A minibinder for phosphoglycolate phosphatase

The surface of phosphoglycolate phosphatase covered by this binder combines a proline-bearing loop, the helix that follows it, and neighboring charged and polar patches. The enzyme comes from Pseudomonadota, and the binder has 78 residues.

Target sequence: MPISRSSSKPFTQQPVIIFDLDGTISDPKVGIVRCMNHALKAHGYPTRDEAEISRYIGPPLDLTFQTLVKSDDPVLVASLVATYRDRYATEGYAENTLYDGMVEVIKALAEHYPLAVCTSKRRDFAEMILARFDLLPYFQFVNGGEIGVQKTQQLSALLHQGDIDARAIMIGDRNVDLIAAHNNGLRAIGVLWGYGDEAELSQENPAEIVGSPEALTTAIRKLAAYIE

Starting binder: MSDEELFRELARRVRRELFAAESQEEADRIVRRYRRRLQRLRREAEREGRSGRLTEEIYDLKEEILEIYFEAGWDGDW

Here is the predicted structure of the unmutated complex.
Amino acid sequence: MPISRSSSKPFTQQPVIIFDLDGTISDPKVGIVRCMNHALKAHGYPTRDEAEISRYIGPPLDLTFQTLVKSDDPVLVASLVATYRDRYATEGYAENTLYDGMVEVIKALAEHYPLAVCTSKRRDFAEMILARFDLLPYFQFVNGGEIGVQKTQQLSALLHQGDIDARAIMIGDRNVDLIAAHNNGLRAIGVLWGYGDEAELSQENPAEIVGSPEALTTAIRKLAAYIE
Amino acid sequence: MSDEELFRELARRVRRELFAAESQEEADRIVRRYRRRLQRLRREAEREGRSGRLTEEIYDLKEEILEIYFEAGWDGDW
Repeated sequence: MPISRSSSKPFTQQPVIIFDLDGTISDPKVGIVRCMNHALKAHGYPTRDEAEISRYIGPPLDLTFQTLVKSDDPVLVASLVATYRDRYATEGYAENTLYDGMVEVIKALAEHYPLAVCTSKRRDFAEMILARFDLLPYFQFVNGGEIGVQKTQQLSALLHQGDIDARAIMIGDRNVDLIAAHNNGLRAIGVLWGYGDEAELSQENPAEIVGSPEALTTAIRKLAAYIE
Repeated sequence: MSDEELFRELARRVRRELFAAESQEEADRIVRRYRRRLQRLRREAEREGRSGRLTEEIYDLKEEILEIYFEAGWDGDW
């Protein structure tokens, strides 16, 4: 008799489970806040506490700095952005916090499904973050962002290249994740422990919205069985 | 129309457009278009010697536009 590995299907017969990184696997807030305040201080502006800076996480970085310093001067704004990105590249990218329970969820899911990351973050930073958490080996690939390439386009490319098929399931904390999945005919699960609330996520009618990482494994298994 | 009424109308328009947007690219174009309009209004007010309070209201609306952008579920580069 051939030696049986597991009673589960081979990975090539299972849907790929695609995770966003920021706001889904880990929280980037500490690094972002520190890099924003570093740029502000370097240009003679008052720093802000974490609660105040956290309100600015999300919008495009140049527009955020324009608002924080009340100036549209392109030379000043470009300098602020560059100063932010210099600290991010050396320190900020590593200043992340895993969400409680995510390690256990990723390990459990990897026993049964191929896993991947699709993030707007540059691929090298995403890989280094996952490596620092000892999570990188659980993912078949990390798809990172590029300037001018949106999440919808990232998922479309993965489909066209054959890295995923239409059974793939996108996991994300913001509407942009759910929109990207639906524009590509993929199912999505929204998560509530990141940056989007239930009202935001409900607008896109995801297959499920889950409130904790512990609930995510069950939701994924149910959805994967329903799809096929 | 008063400046207050104009800014309320602009905020309502931005909200409608950002919540109706179907892509990140569209949302980014919307927010940048409205911020450029506000920048022009600020420069015009300064050339006319109008009060610094109008300038502060324009900056407040620029901030509100980013809050609406986030509320509508859009996300920029960090």

All structures and binding outcomes here are computed, not measured. Each trial mutates the best design so far, called the parent, and is compared with it.

Trial 1. Y69F is expected to weaken the complex greatly. In the parent, Y69 of helix 3 rests against target P59 and P60, but the variant has no reliable binding pose. Phenylalanine keeps the ring and lacks only the hydroxyl, so these packing contacts do not explain the loss. Y69 stays.

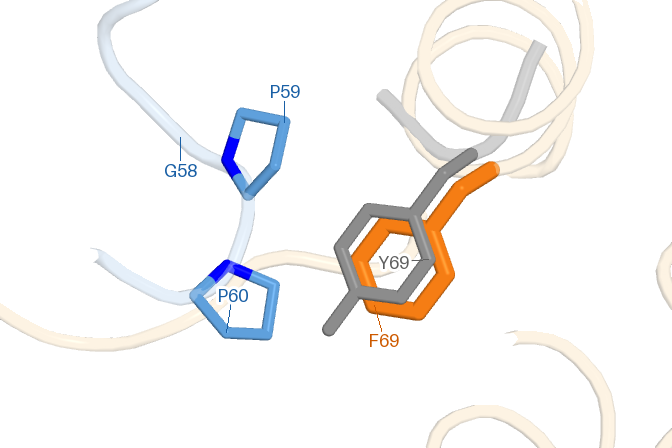
Y69F beside target G58, P59 and P60, with the old side chain gray, the new one orange and target residues blue. Here and below, any dashes link polar atoms that lie close in one sampled model; a bond that most other predictions lack is treated as absent in the text.

Trial 2. For R42K, the predicted verdict is neutral. Binder R42, in helix 2, forms a salt bridge with target D72, whereas lysine keeps the charge but finds no stable partner. The bridge appears to contribute little, and the parent is unchanged.

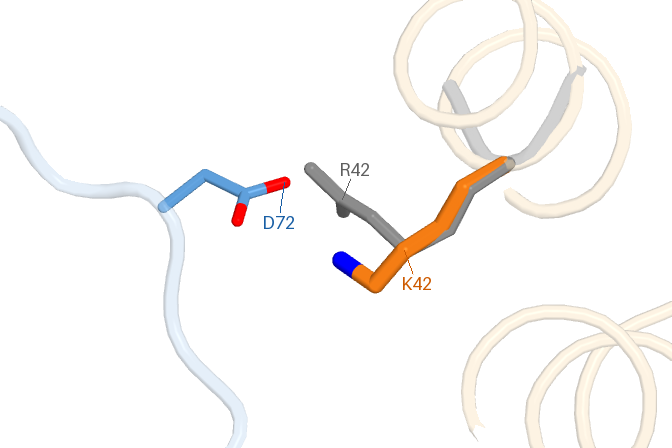
R42K with target D72.

Trial 3. E25Q seems not to matter for predicted binding. Binder E25, in helix 2, lies against target Q150, which the uncharged glutamine only grazes. The charge looks dispensable here, and the mutation is not kept.

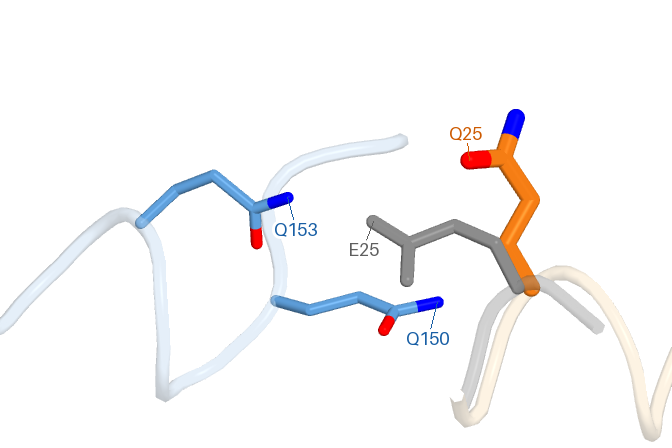
R42-bearing helix 2 at E25Q, with target Q150 and Q153.

Trial 4. Together, F70W and D75E boost modelled binding. In helix 3, tryptophan preserves phenylalanine's packing on target G58, R174 and Y195 and its backbone hydrogen bond to R174. In the following loop, glutamate keeps aspartate's salt bridge with R174 and adds packing on target R174 and V176. Binder W78 also gains contact with target Y195. This comparison cannot divide the credit, and both mutations enter the parent.

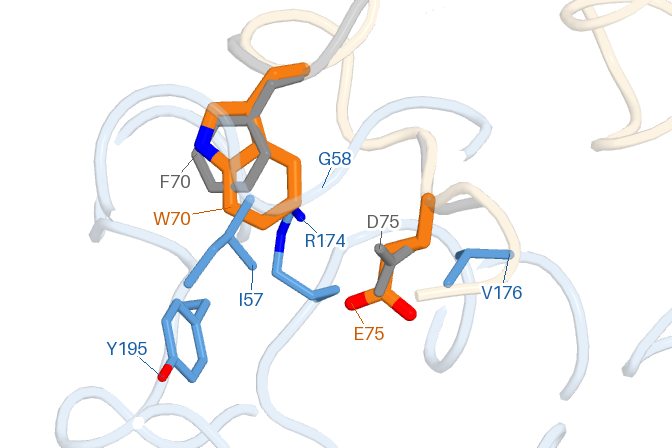
F70W and D75E among target I57, G58, R174, V176 and Y195.

Trial 5. The reversion E75D is predicted to be detrimental. The bridge to target R174 survives, but the packing on R174 and V176 disappears. Binder D77 loses a salt bridge with target R85, and binder W78 trades target P28 and Y195 for other contacts. With W70 present, glutamate's extra methylene probably helps seat the loop, so E75 stays.

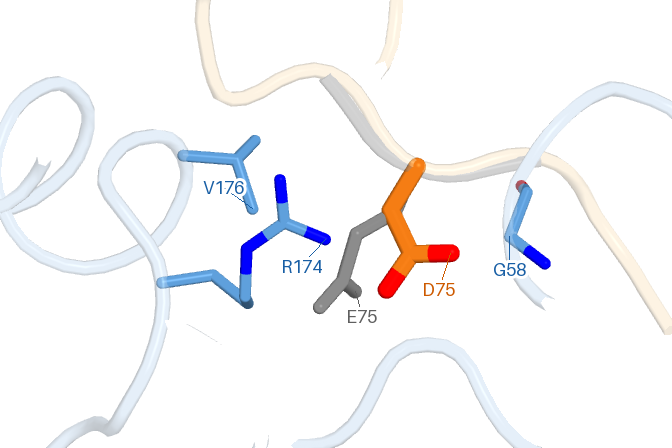
E75D near target G58, R174 and V176.

Trial 6. Y59H with K62R is expected to weaken the complex severely. In the parent's helix 3, Y59 packs on target K70 and hydrogen-bonds to its backbone, while K62 pairs with target D72. The variant cannot be placed with confidence. The smaller ring or the bulkier cation could be responsible, and neither is kept.

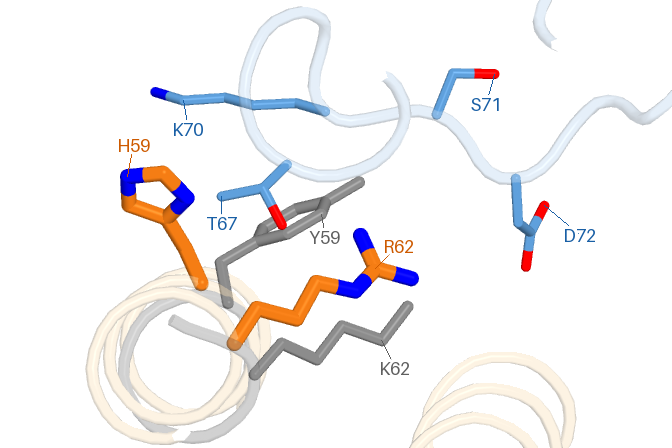
Y59H and K62R near target T67, K70, S71 and D72.

Trial 7. E25H is computed to be neutral for binding. Glutamate in the current parent and histidine in the variant both merely brush target Q150. Like the glutamine result, this suggests a tolerant position at the rim, and E25 remains.

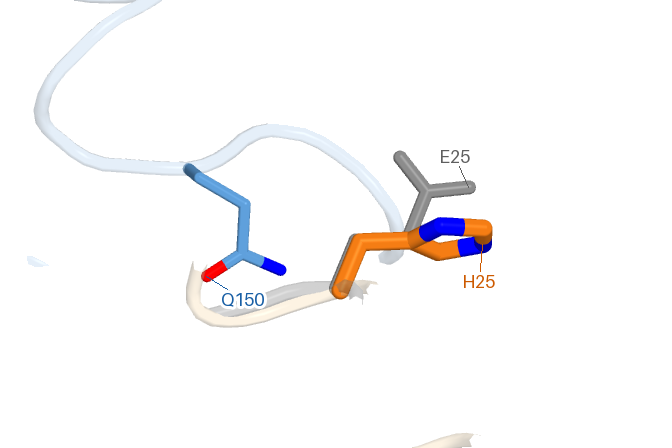
E25H beside target Q150.

Trial 8. G73A seems to hurt predicted binding badly. Binder G73, in the loop after helix 3, lightly touches target R174, N175, V176 and E200, and with alanine no dependable pose emerges. There may be no room for a methyl group, or the loop may need backbone angles that favor glycine. G73 is retained.

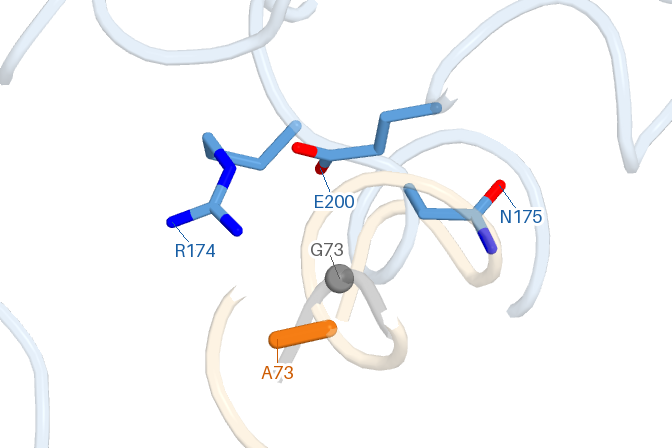
G73A laid onto the earlier design's pose, with target R174, N175 and E200.

Trial 9. Y59W boosts binding in the model. Tryptophan gives up tyrosine's hydrogen bond to the backbone of target K70 but spreads its packing across target Q66, K70 and S71. Binder W78 also gains a hydrogen bond to the backbone of target G58. The broader ring plausibly covers this patch better, and W59 joins the parent.

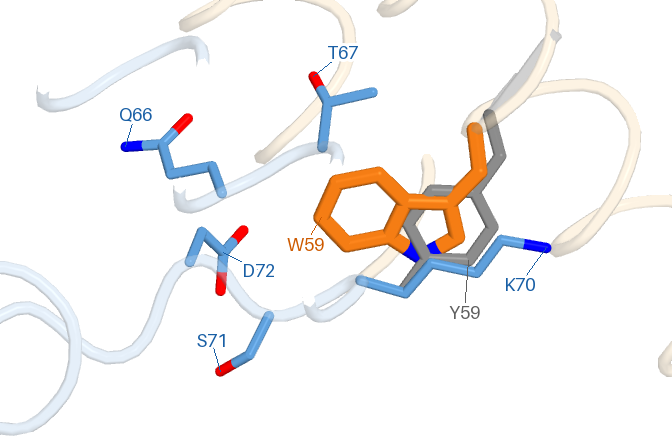
Y59W with target Q66, T67, K70, S71 and D72.

Trial 10. As far as predicted binding goes, R42M is neutral. Methionine loses the bridge to target D72 and makes no lasting contact of its own, while small gains and losses occur elsewhere. Even the positive charge at this position thus appears optional. The parent keeps R42.

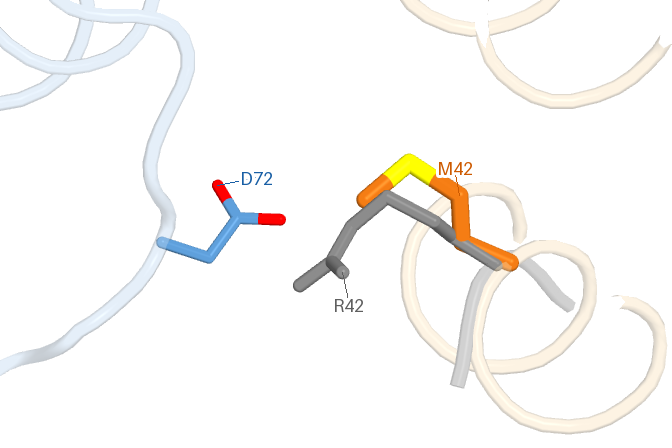
R42M with target D72.

Trial 11. R32Y with W59E is expected to weaken the complex. Binder R32, in helix 2, bridges to target D62 and packs on target L63. Tyrosine instead hydrogen-bonds to D62 and packs on target P60, D62 and L63. Glutamate at binder position 59 loses all of tryptophan's packing, and binder R42 and K62 lose their bridges to target D72. Removing the indole is a plausible cause, but the mutations are not separated. Both are dropped.

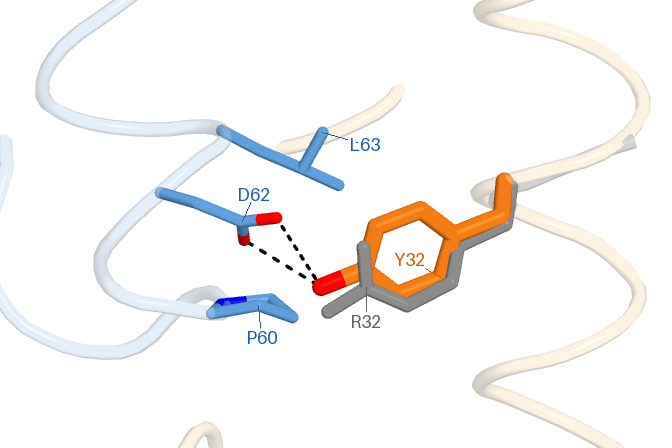
R32Y with target P60, D62 and L63.

Trial 12. The computed verdict on E63F is neutral. Binder E63, in helix 3, packs on target Y56 and T67. Phenylalanine keeps both contacts and reaches target R55, while binder W59 picks up target T67. The added packing brings no clear benefit, so E63 stays.

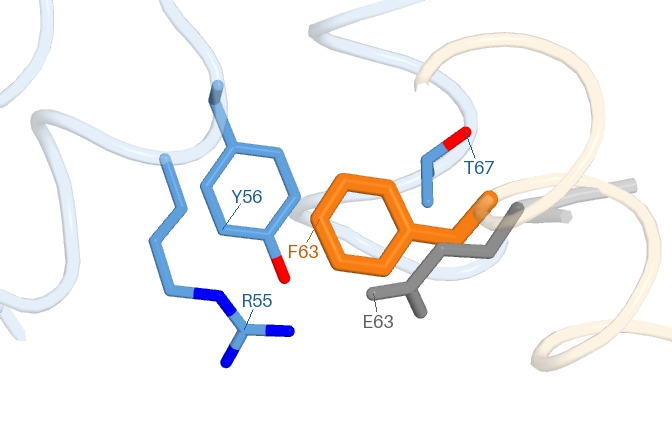
E63F against target R55, Y56 and T67.

Trial 13. G73I seems to hurt modelled binding greatly. Isoleucine makes no consistent contact where glycine skims the target. Binder W70 also loses target Y195, and binder W74 loses target V176 and I179. Together with the alanine result, this suggests that a side chain here unseats the loop. Glycine stays.

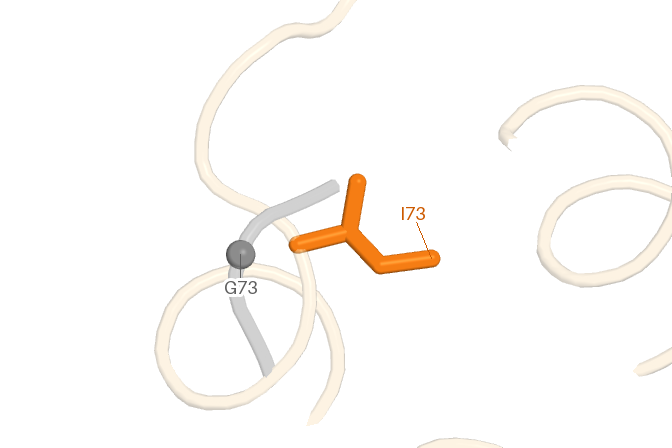
G73I with the old binder laid onto the new pose, where no target residue is near enough to draw.

Trial 14. R35Q is predicted to boost binding. Binder R35, in helix 2, packs on target L63 and hydrogen-bonds to its backbone and to target Q66 and T67. Glutamine keeps only the packing. Binder W59 gains target T67, while binder K62 loses its bridge to target D72. The shorter side chain may let the indole settle, though the contacts do not clearly explain the gain. Q35 enters the parent.

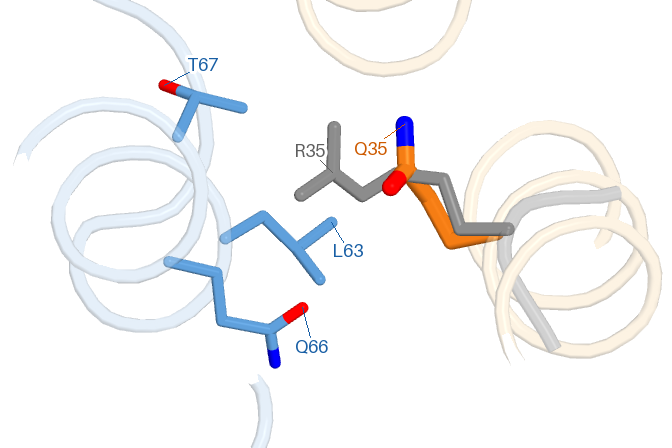
R35Q with target L63, Q66 and T67.

Trial 15. W59N with L66D is expected to be highly detrimental. In the parent's helix 3, W59 covers target Q66, T67, K70 and S71, and L66 packs on target P59 and L63. The variant yields no trustworthy pose. Losing the indole and putting a charge against a nonpolar patch could each be costly, but their shares are unknown. Neither is kept.

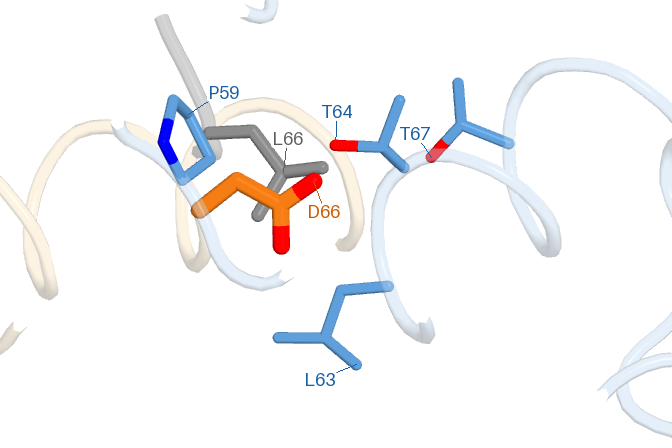
L66D near target P59, L63, T64 and T67.

The best design carries R35Q, Y59W, F70W and D75E. Its predicted binding is far better than that of the starting design, and its interface is modelled with confidence.

Final binder: MSDEELFRELARRVRRELFAAESQEEADRIVRRYQRRLQRLRREAEREGRSGRLTEEIWDLKEEILEIYWEAGWEGDW

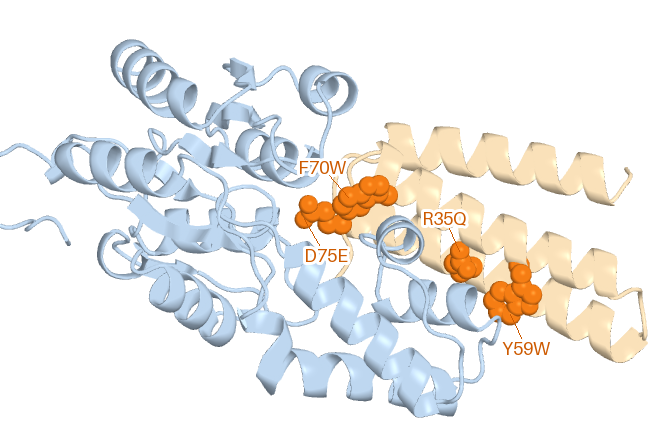
The final complex, with the target pale blue, the binder pale orange and side chains that differ from the start as orange spheres.

The predictions favor aromatic and nonpolar cover of this target. Binder W59 spans target Q66, T67, K70 and S71, binder L66 and Y69 rest on the patch formed by target P59, P60 and L63, and binder W70 sits among target G58, R174 and Y195. Tryptophan at 59 and tyrosine at 69 have direct support, whereas L66 and W70 change only alongside other mutations.

In the binder's terminal loop, the predictions favor glycine at 73, whose backbone hydrogen-bonds to target V176 in the final model. They also prefer glutamate to aspartate at 75, although it ends up near the like charges of target D20, D173 and D177. In helix 2, glutamine suits position 35 better than arginine, while binder positions 25, 42 and 63 tolerate the substitutions tried. The changes to avoid are a side chain at 73, loss of the hydroxyl at 69 and, less certainly, small polar or charged residues at 59 and 66.